Fitting a helical minibinder to ribosomal protein uL10

The site on this Betaproteobacterial large ribosomal subunit protein, uL10, posed a problem of mixed chemistry. Leucines, prolines and a valine offered nonpolar surface to bury, but among them lay lysines, glutamines and an arginine, which are costly to strip of water unless given a polar partner. Every structure and every verdict on binding here came from computation, not experiment.

Target: MSLNLEQKKAVVAEVSEQVAQAQAIVLAEYRGIEVGDMTKLRAEARKSGVYLRVLKNTLVRRAVDGTQFSGLANDMVGPLVFGISADPVAAAKVLNNFAKANDKFVIKAGALPGKVLDAKGVQSLATLPSREELLAKLLGTMQAPVAQFVRTLNEVPTKFARGLAAVRDQKQAA

Starting binder: DDEDEEREIYAIVQLVAILQIIKALVEALKNSDDKEERRTIRKELRQALRLLEIMRDEFGADDRMVRVFKRRIEEAERAV

A model of the two together, with the target as the first chain:
């Protein structure tokens, strides 16, 4: 179904807001994925703080135009699902893990601020420590008050607050 | 080459992480009225900026990466 002009503006505004908060975008081909599996992917995305949506490429191109992700527009061809996250590795981890379990789900490209990634780059990004793990490593080089601020400031995505606590508990238990 | 690509990806992820801390500290400073809290926030912001400088030196991040995050770095420097 095509959207009318007001609906298209609303979608672009929503995606633009996500892109403004984003530190990573990943796009994948999803043809042939069963509805049940897509539902599982959407649940994993919500759990990990990843905005996941099938979007028309022209609307996403408008949303990334003039941003640090604008170079990704060249890869927006064919029917795609988009994963957008404020965590630099979360979208890559969620979509890459799903692709490993679902041969028809193919990572096409991604981007970090100012850097476009091919499928191999997205795979490499997926193996890096999560934002929570990396922040925990950085906190080990900072004074204790920083830990309290990081925890408080991650309130906007409440999912990250749980992740940070889990990583810190694991590190101290070792 | 592939090793340079992985190093660049890793450096970007690290810069993103520290810049997210810096952004959050600036926002906390804007929303704080308590003198002691504000002093602590500024102290932590200075430490985060110093860590950013160390990361640039240790990982050999070139001027292109610094330019990508230039506006966020400048905002943080003004806040201290």
């Amino acid at each position: 179904m095509s959207l009318n002009l007001e609906q298209k503006k609303a979608v672009v505004a929503e995606v633009s807001e996500q892109v403004a908060q984003a530190q990573a975008i990943v796009l994948a081909e999803y043809r042939g994925i069963e509805v049940g599996d897509m539902t599982k992917l959407r649940a994993e995305a919500r759990k990990s703080g990843v905005y996941l949506r099938v979007l028309k490429n022209t609307l996403v191109r408008r949303a990334v135009d003039g941003t640090q992700f604008s170079g990704l527009a060249n890869d927006m061809v064919g029917p795609l699902v988009f994963g957008i996250s404020a965590d630099p590795v979360a979208a890559a981890k969620v979509l890459n893990n799903f692709a490993k379990a679902n041969d028809k789900f193919v990572i096409k490209a991604g981007a970090l601020p100012g850097k476009v990634l091919d499928a191999k780059g997205v795979q490499s990004l997926a193996t890096l420590p999560s934002r929570e793990e990396l922040l925990a490593k950085l906190l080990g080089t900072m004074q204790a008050p920083v830990a309290q601020f990081v925890r408080t400031l991650n309130e906007v995505p409440t999912k990250f607050a749980r992740g940070l606590a889990a990583v810190r508990d694991q590190k101290q238990a070792a | 080459d592939d090793e340079d690509e992985e190093r660049e990806i890793y450096a970007i992820v690290q810069l993103v992480a520290i810049l997210q801390i810096i952004k959050a500290l600036v926002e906390a400073l804007k929303n704080s009225d308590d003198k002691e809290e504000r002093r602590t926030i500024r102290k932590e912001l200075r430490q985060a900026l110093r860590l950013l400088e160390i990361m640039r030196d240790e990982f050999g991040a070139d001027d292109r990466m610094v330019r990508v995050f230039k506006r966020r770095i400048e905002e943080a420097e003004r806040a201290v």

The 80-residue binder began with its first helix across the site. Its I9, I12, V13 and V16 covered a nonpolar stretch that included target P88, L112, L117 and L125, while its E5 and E8 paired with target K115. Helix 2 lay against target F149, and helix 3 against target P113. Each step edited the best binder so far, called the reference, and was compared with it.

The first step, I9V, Y10F and V16T, was predicted to weaken binding. The variant could not be placed reliably, so only the old contacts offered clues. Binder I9 had rested on target L117, G121 and L125, Y10 on L128, and V16 on Q23, P88 and P113. Shortening one nonpolar side chain and making another polar may have loosened that packing.

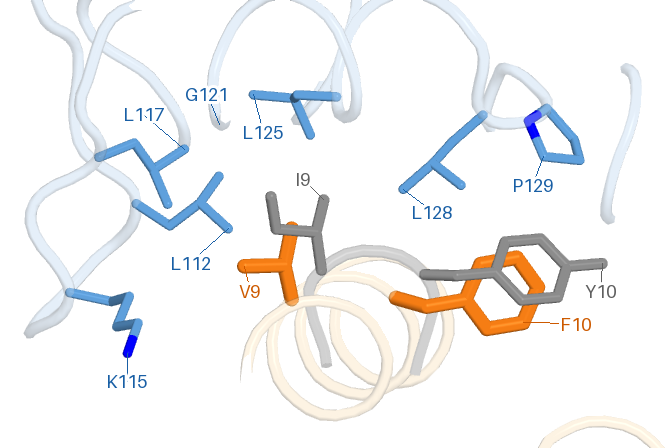
I9V and Y10F near target L117, L125 and L128, with old side chains gray, new ones orange and target residues blue. These views use one predicted model apiece and draw its polar contacts as dashes; the text follows the consensus of the predictions, so the two can differ.

E5L, E8D and L51I were computed to be unfavorable, again without a dependable pose. Both glutamates had formed salt bridges to target K115; leucine cannot, and aspartate has less reach. Binder L51, in helix 2, had only grazed the target.

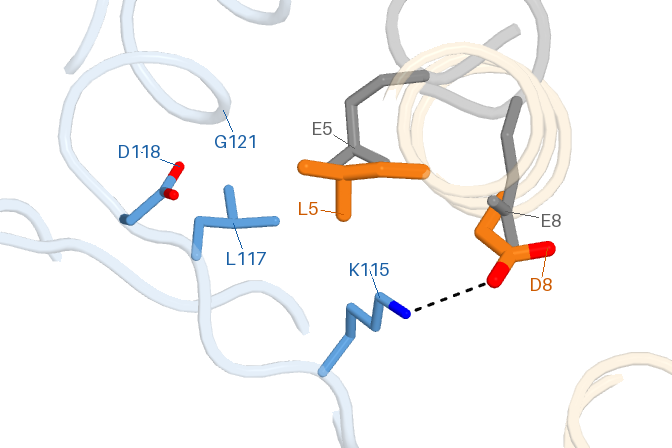
E5L and E8D beside target K115, L117 and D118.

With V13M and Q47H, predicted affinity decreased and the placement became uncertain. Binder V13 had nestled among target P88, V89, L112 and L128, where a longer methionine might not fit. Binder Q47 had merely brushed target Q143 and V146.

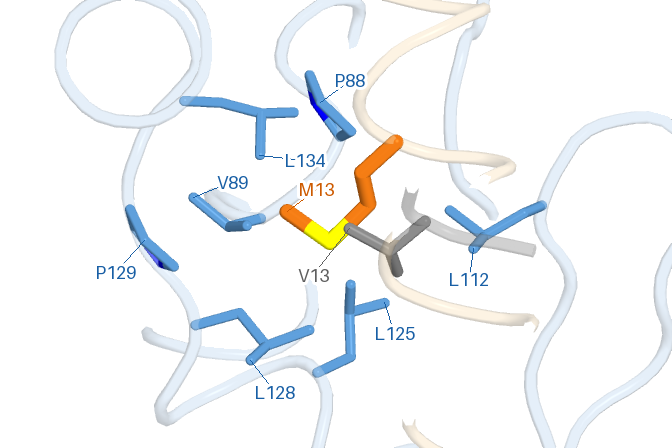
V13M among target P88, V89, L112 and L128.

Q47I with F69E was predicted to weaken binding and gave no trustworthy pose. Binder F69, in helix 3, had lain on target P113, and a carboxylate beside that nonpolar ring was a plausible liability.

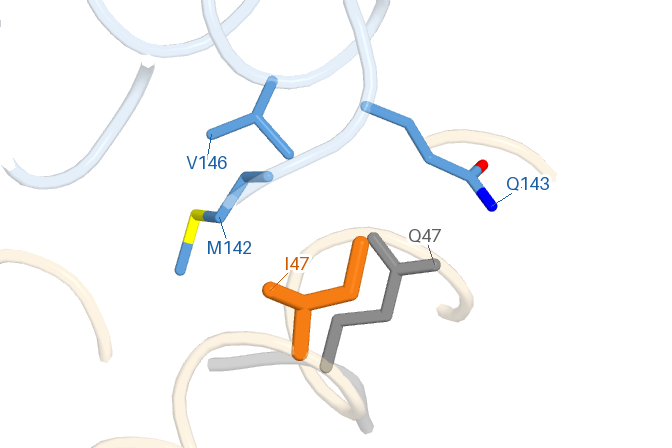
Q47I near target M142, Q143 and V146, overlaid on the earlier pose.

Y10I and V13K were also computed to be unfavorable, with no clear binding geometry. They removed the binder's aromatic ring from target L128 and put a long, charged side chain where valine had met nonpolar neighbors. Either could have hurt.

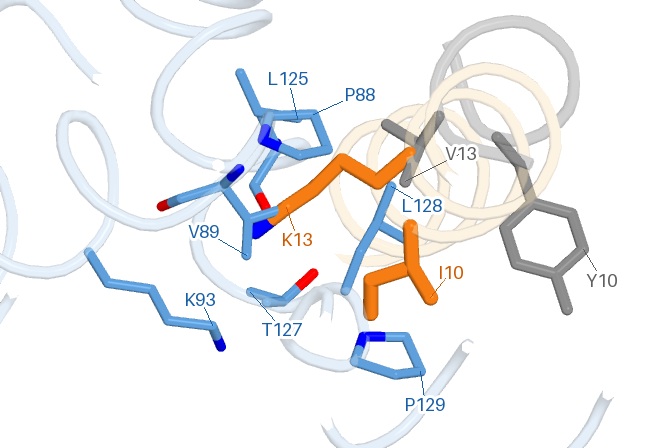
V13K and Y10I near target P88, V89 and L128, overlaid on the earlier pose.

T40A and R72Q left predicted affinity about the same, so the starting binder remained the reference. The pose moved, and binder T40's packing on target F149 disappeared along with R72's faint touch on target Q23. Neither seemed essential at this stage.

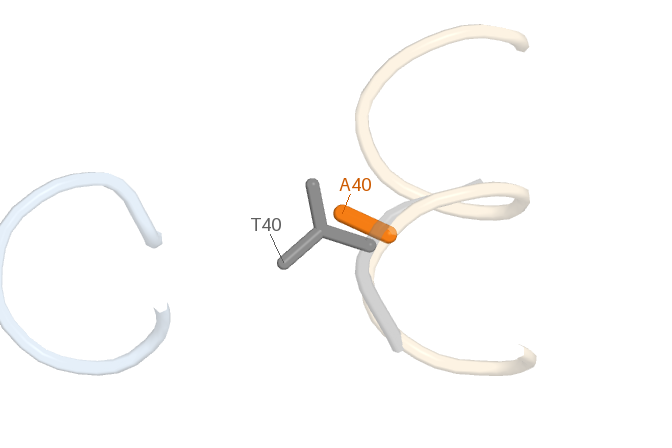
T40A, with the old binder overlaid on the new pose and no target residue near enough to draw.

For E8L and Q20M, predicted affinity decreased and no pose was convincing. The edits removed the binder groups that had formed a salt bridge to target K115 and hydrogen bonds to target R131 and the A86 backbone. Nonpolar replacements presumably could not satisfy those partners.

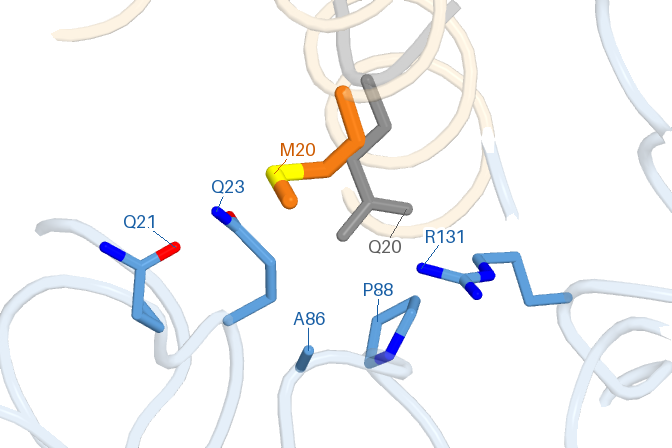
Q20M near target Q23, A86 and R131, overlaid on the earlier pose.

K43R and M65V were predicted to strengthen binding, and this variant became the reference. Neither position, in helices 2 and 3 respectively, touched the target consistently before or after. The one new encounter brought binder R64 near the like charge of target K115, so the contacts did not explain the gain.

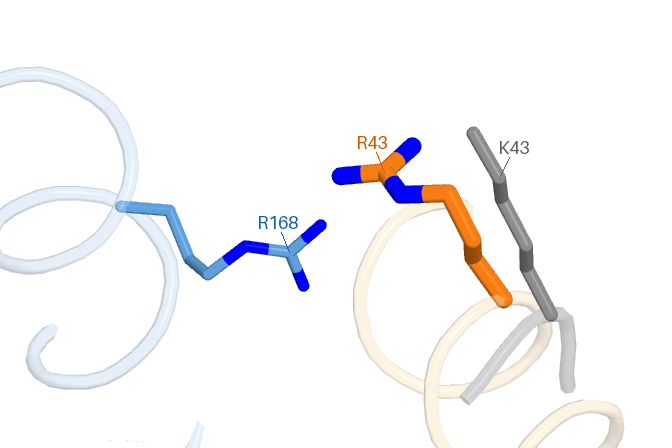
K43R and target R168, with the old binder overlaid on the new pose.

V16S and A48M were computed to be strongly unfavorable, leaving the pose unresolved. Binder V16 had packed against target Q23 and P88, whereas A48 had made no lasting contact. A small, polar serine would cover that patch poorly, though the added methionine could also have contributed.

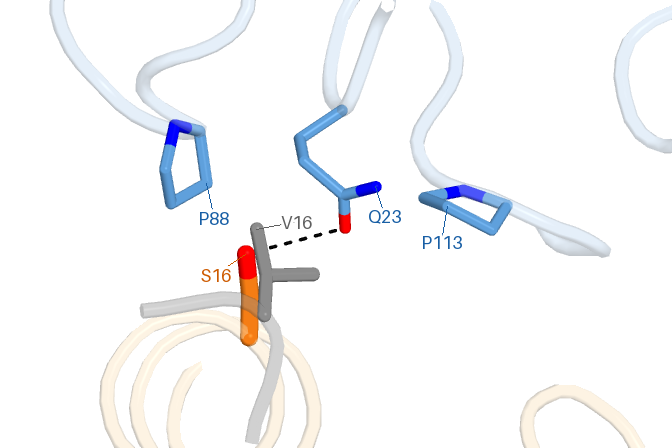
V16S facing target Q23, P88 and P113.

With A17N and E44L, predicted affinity increased, and both were carried forward. Binder A17 had scarcely reached target L134, but asparagine packed against P88, R131 and L134. In helix 2, the new leucine kept the glutamate's contact with target M142 and added L139, a natural match for a nonpolar side chain. The extra packing may have outweighed what was lost as the pose moved, including binder E6's hydrogen bond to target S124.

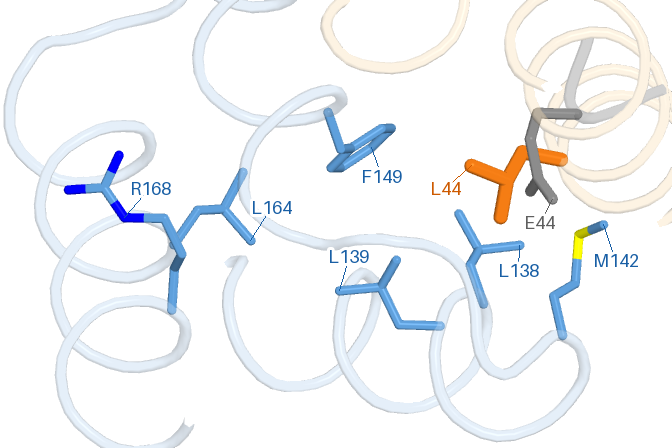
E44L near target L138, L139 and M142.

E37L and F69T were computed to be roughly neutral and were not kept. The leucine, at a previously noncontacting position, only skimmed target V146, and threonine gave up the phenylalanine's contact with target P113. The binder shifted, losing its E5 salt bridge to target K115 while its T40 and V65 gained packing. A ring at position 69 was apparently dispensable here.

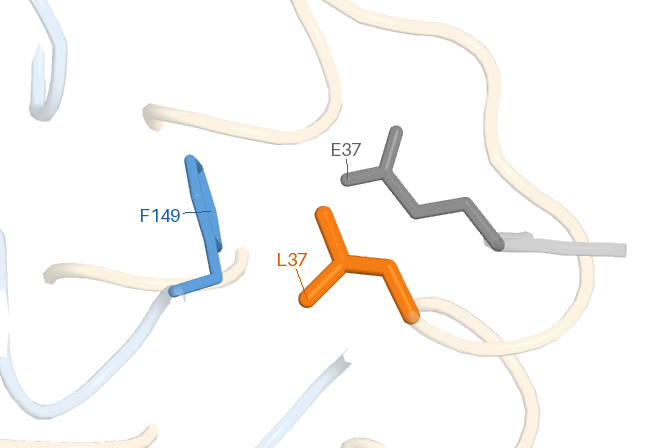
E37L near target F149, with the old binder overlaid on the new pose.

E5D and E37D were predicted to strengthen binding greatly, giving a new reference. Binder D5 preserved the salt bridge to target K115, and D37 formed one to target K159 where glutamate had found no steady partner. In the shifted pose, binder Y10 and Q14 gained contacts with target L134, while N17 lost that residue and P88. The shorter acids may have suited this seating better, but their effects could not be separated.

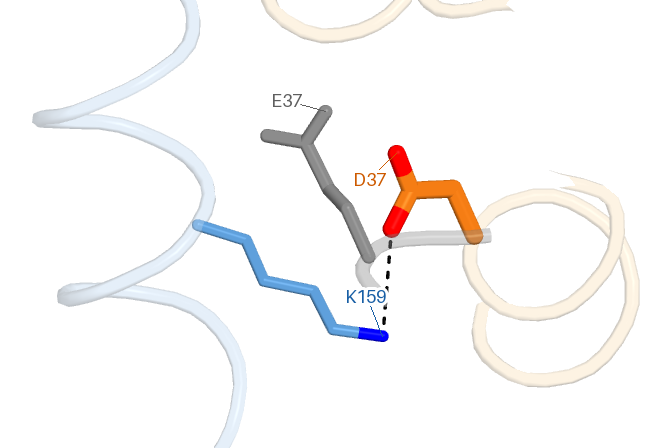
E37D and target K159, with the old binder overlaid on the new pose.

Predicted affinity decreased sharply with D5G, I9L and I12E, and the variant had no reliable placement. Glycine removed an acid from target K115, leucine reshaped the side chain lying on target L112, L117, G121 and L125, and glutamate put charge where binder I12 had covered L112. Any of these could have undermined helix 1's fit.

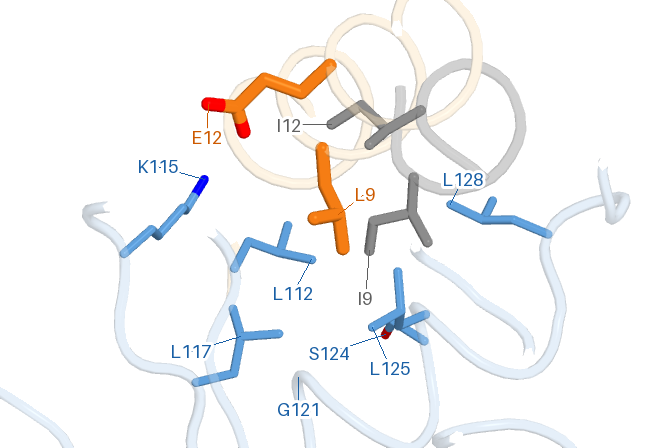
I9L and I12E near target L112, K115, L117 and L125.

V16I, A28E and V68I were computed to be favorable and entered the reference together. Binder I16 kept the valine's partners, target Q23, P88 and P113, perhaps filling the space better with its extra carbon. Binder I68 held target P113 but released Q68, and E28 gave up the alanine's contact with target F160. As the pose adjusted, binder V65 reached target K115, and I18 and I22 left target F149.

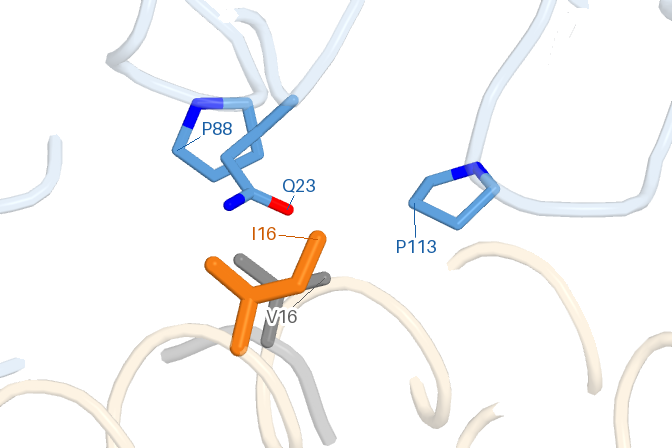
V16I against target Q23, P88 and P113, with the old binder overlaid on the new pose.

I16T and R72K were predicted to weaken binding severely. In a displaced pose, the threonine still met target Q23 and P88 but no longer P113. Binder R72 had by now been hydrogen bonding to target Q23 and Q68, which lysine hardly reached. Both the smaller nonpolar surface and the loss of arginine's forked donor group were plausible causes.

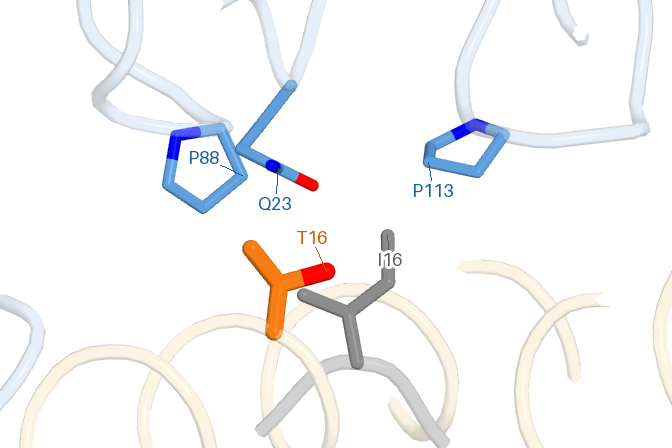
I16T beside target Q23, P88 and P113.

With L51I and D57K, both in helix 2, predicted affinity decreased. The isoleucine gained packing on target P145 where leucine had made no stable contact, and position 57 stayed clear of the target. The contacts offered no explanation for the decline.

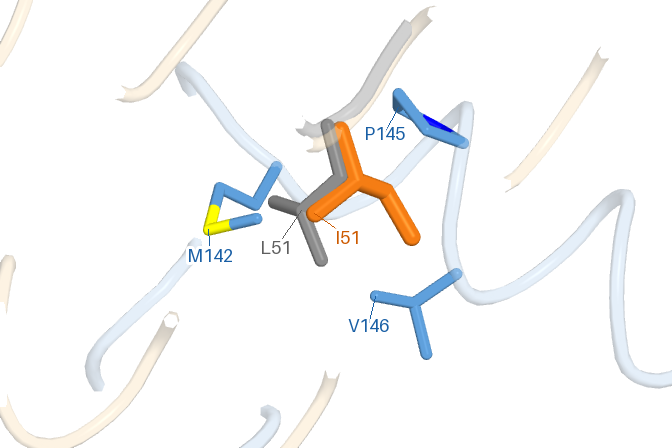
L51I near target M142, P145 and V146, with the old binder overlaid on the new pose.

A24E and Q47I made little difference to predicted affinity and were not retained. Both positions newly engaged the target, E24 through a salt bridge to R131 and I47 by packing on L153. However, the pose moved and binder Q20 lost its hydrogen bond to target R131, so the gains may have been offset.

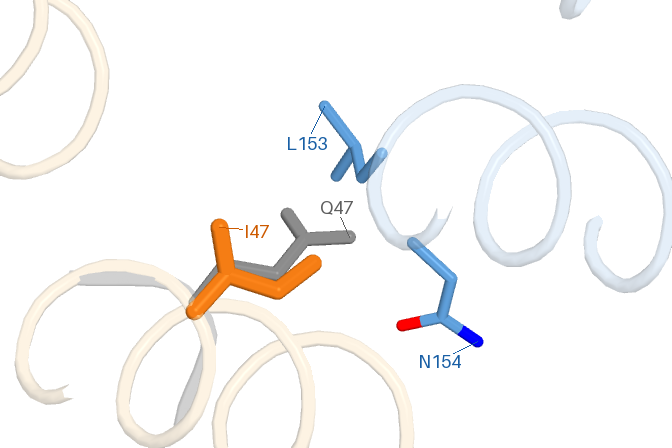
Q47I near target L153 and N154, with the old binder overlaid on the new pose.

The best design overall was the reference established by V16I, A28E and V68I, which also carried E5D, A17N, E37D, K43R, E44L and M65V. It was predicted to bind far more strongly than the start, through a confidently modelled interface built from helices 1 and 3. The D37 salt bridge was not among its final contacts.

Final binder: DDEDDEREIYAIVQLINILQIIKALVEELKNSDDKEDRRTIRRLLRQALRLLEIMRDEFGADDRVVRIFKRRIEEAERAV

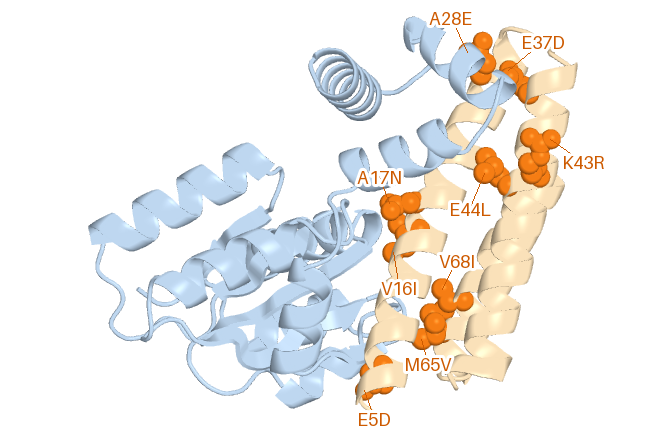
The final complex, with the target pale blue, the binder pale orange and side chains that differ from the start as orange spheres.

Because edits always came in groups, the lessons for individual positions remained inferences. The predictions favored a nonpolar face on binder helix 1: I9 and I12 over target L112 and its neighbors, a compact V13 among target P88, V89 and L128, I16 against target P88 and P113, and I21 on target L135. Around that face they favored acids at binder positions 5 and 8 for target K115, with D2 pairing with target K120, and a hydrogen-bonding Q20 for target R131. In helix 3, the preferred design placed I68 and F69 on target P113 and used R64 and R72 to hydrogen bond with target T67, S70, Q23 and Q68.

The predictions argued against serine or threonine at binder position 16, long or charged side chains at 13, an acid at 12, and removing the acids from 5 and 8. Extra contacts from helix 2 did not reliably raise predicted affinity.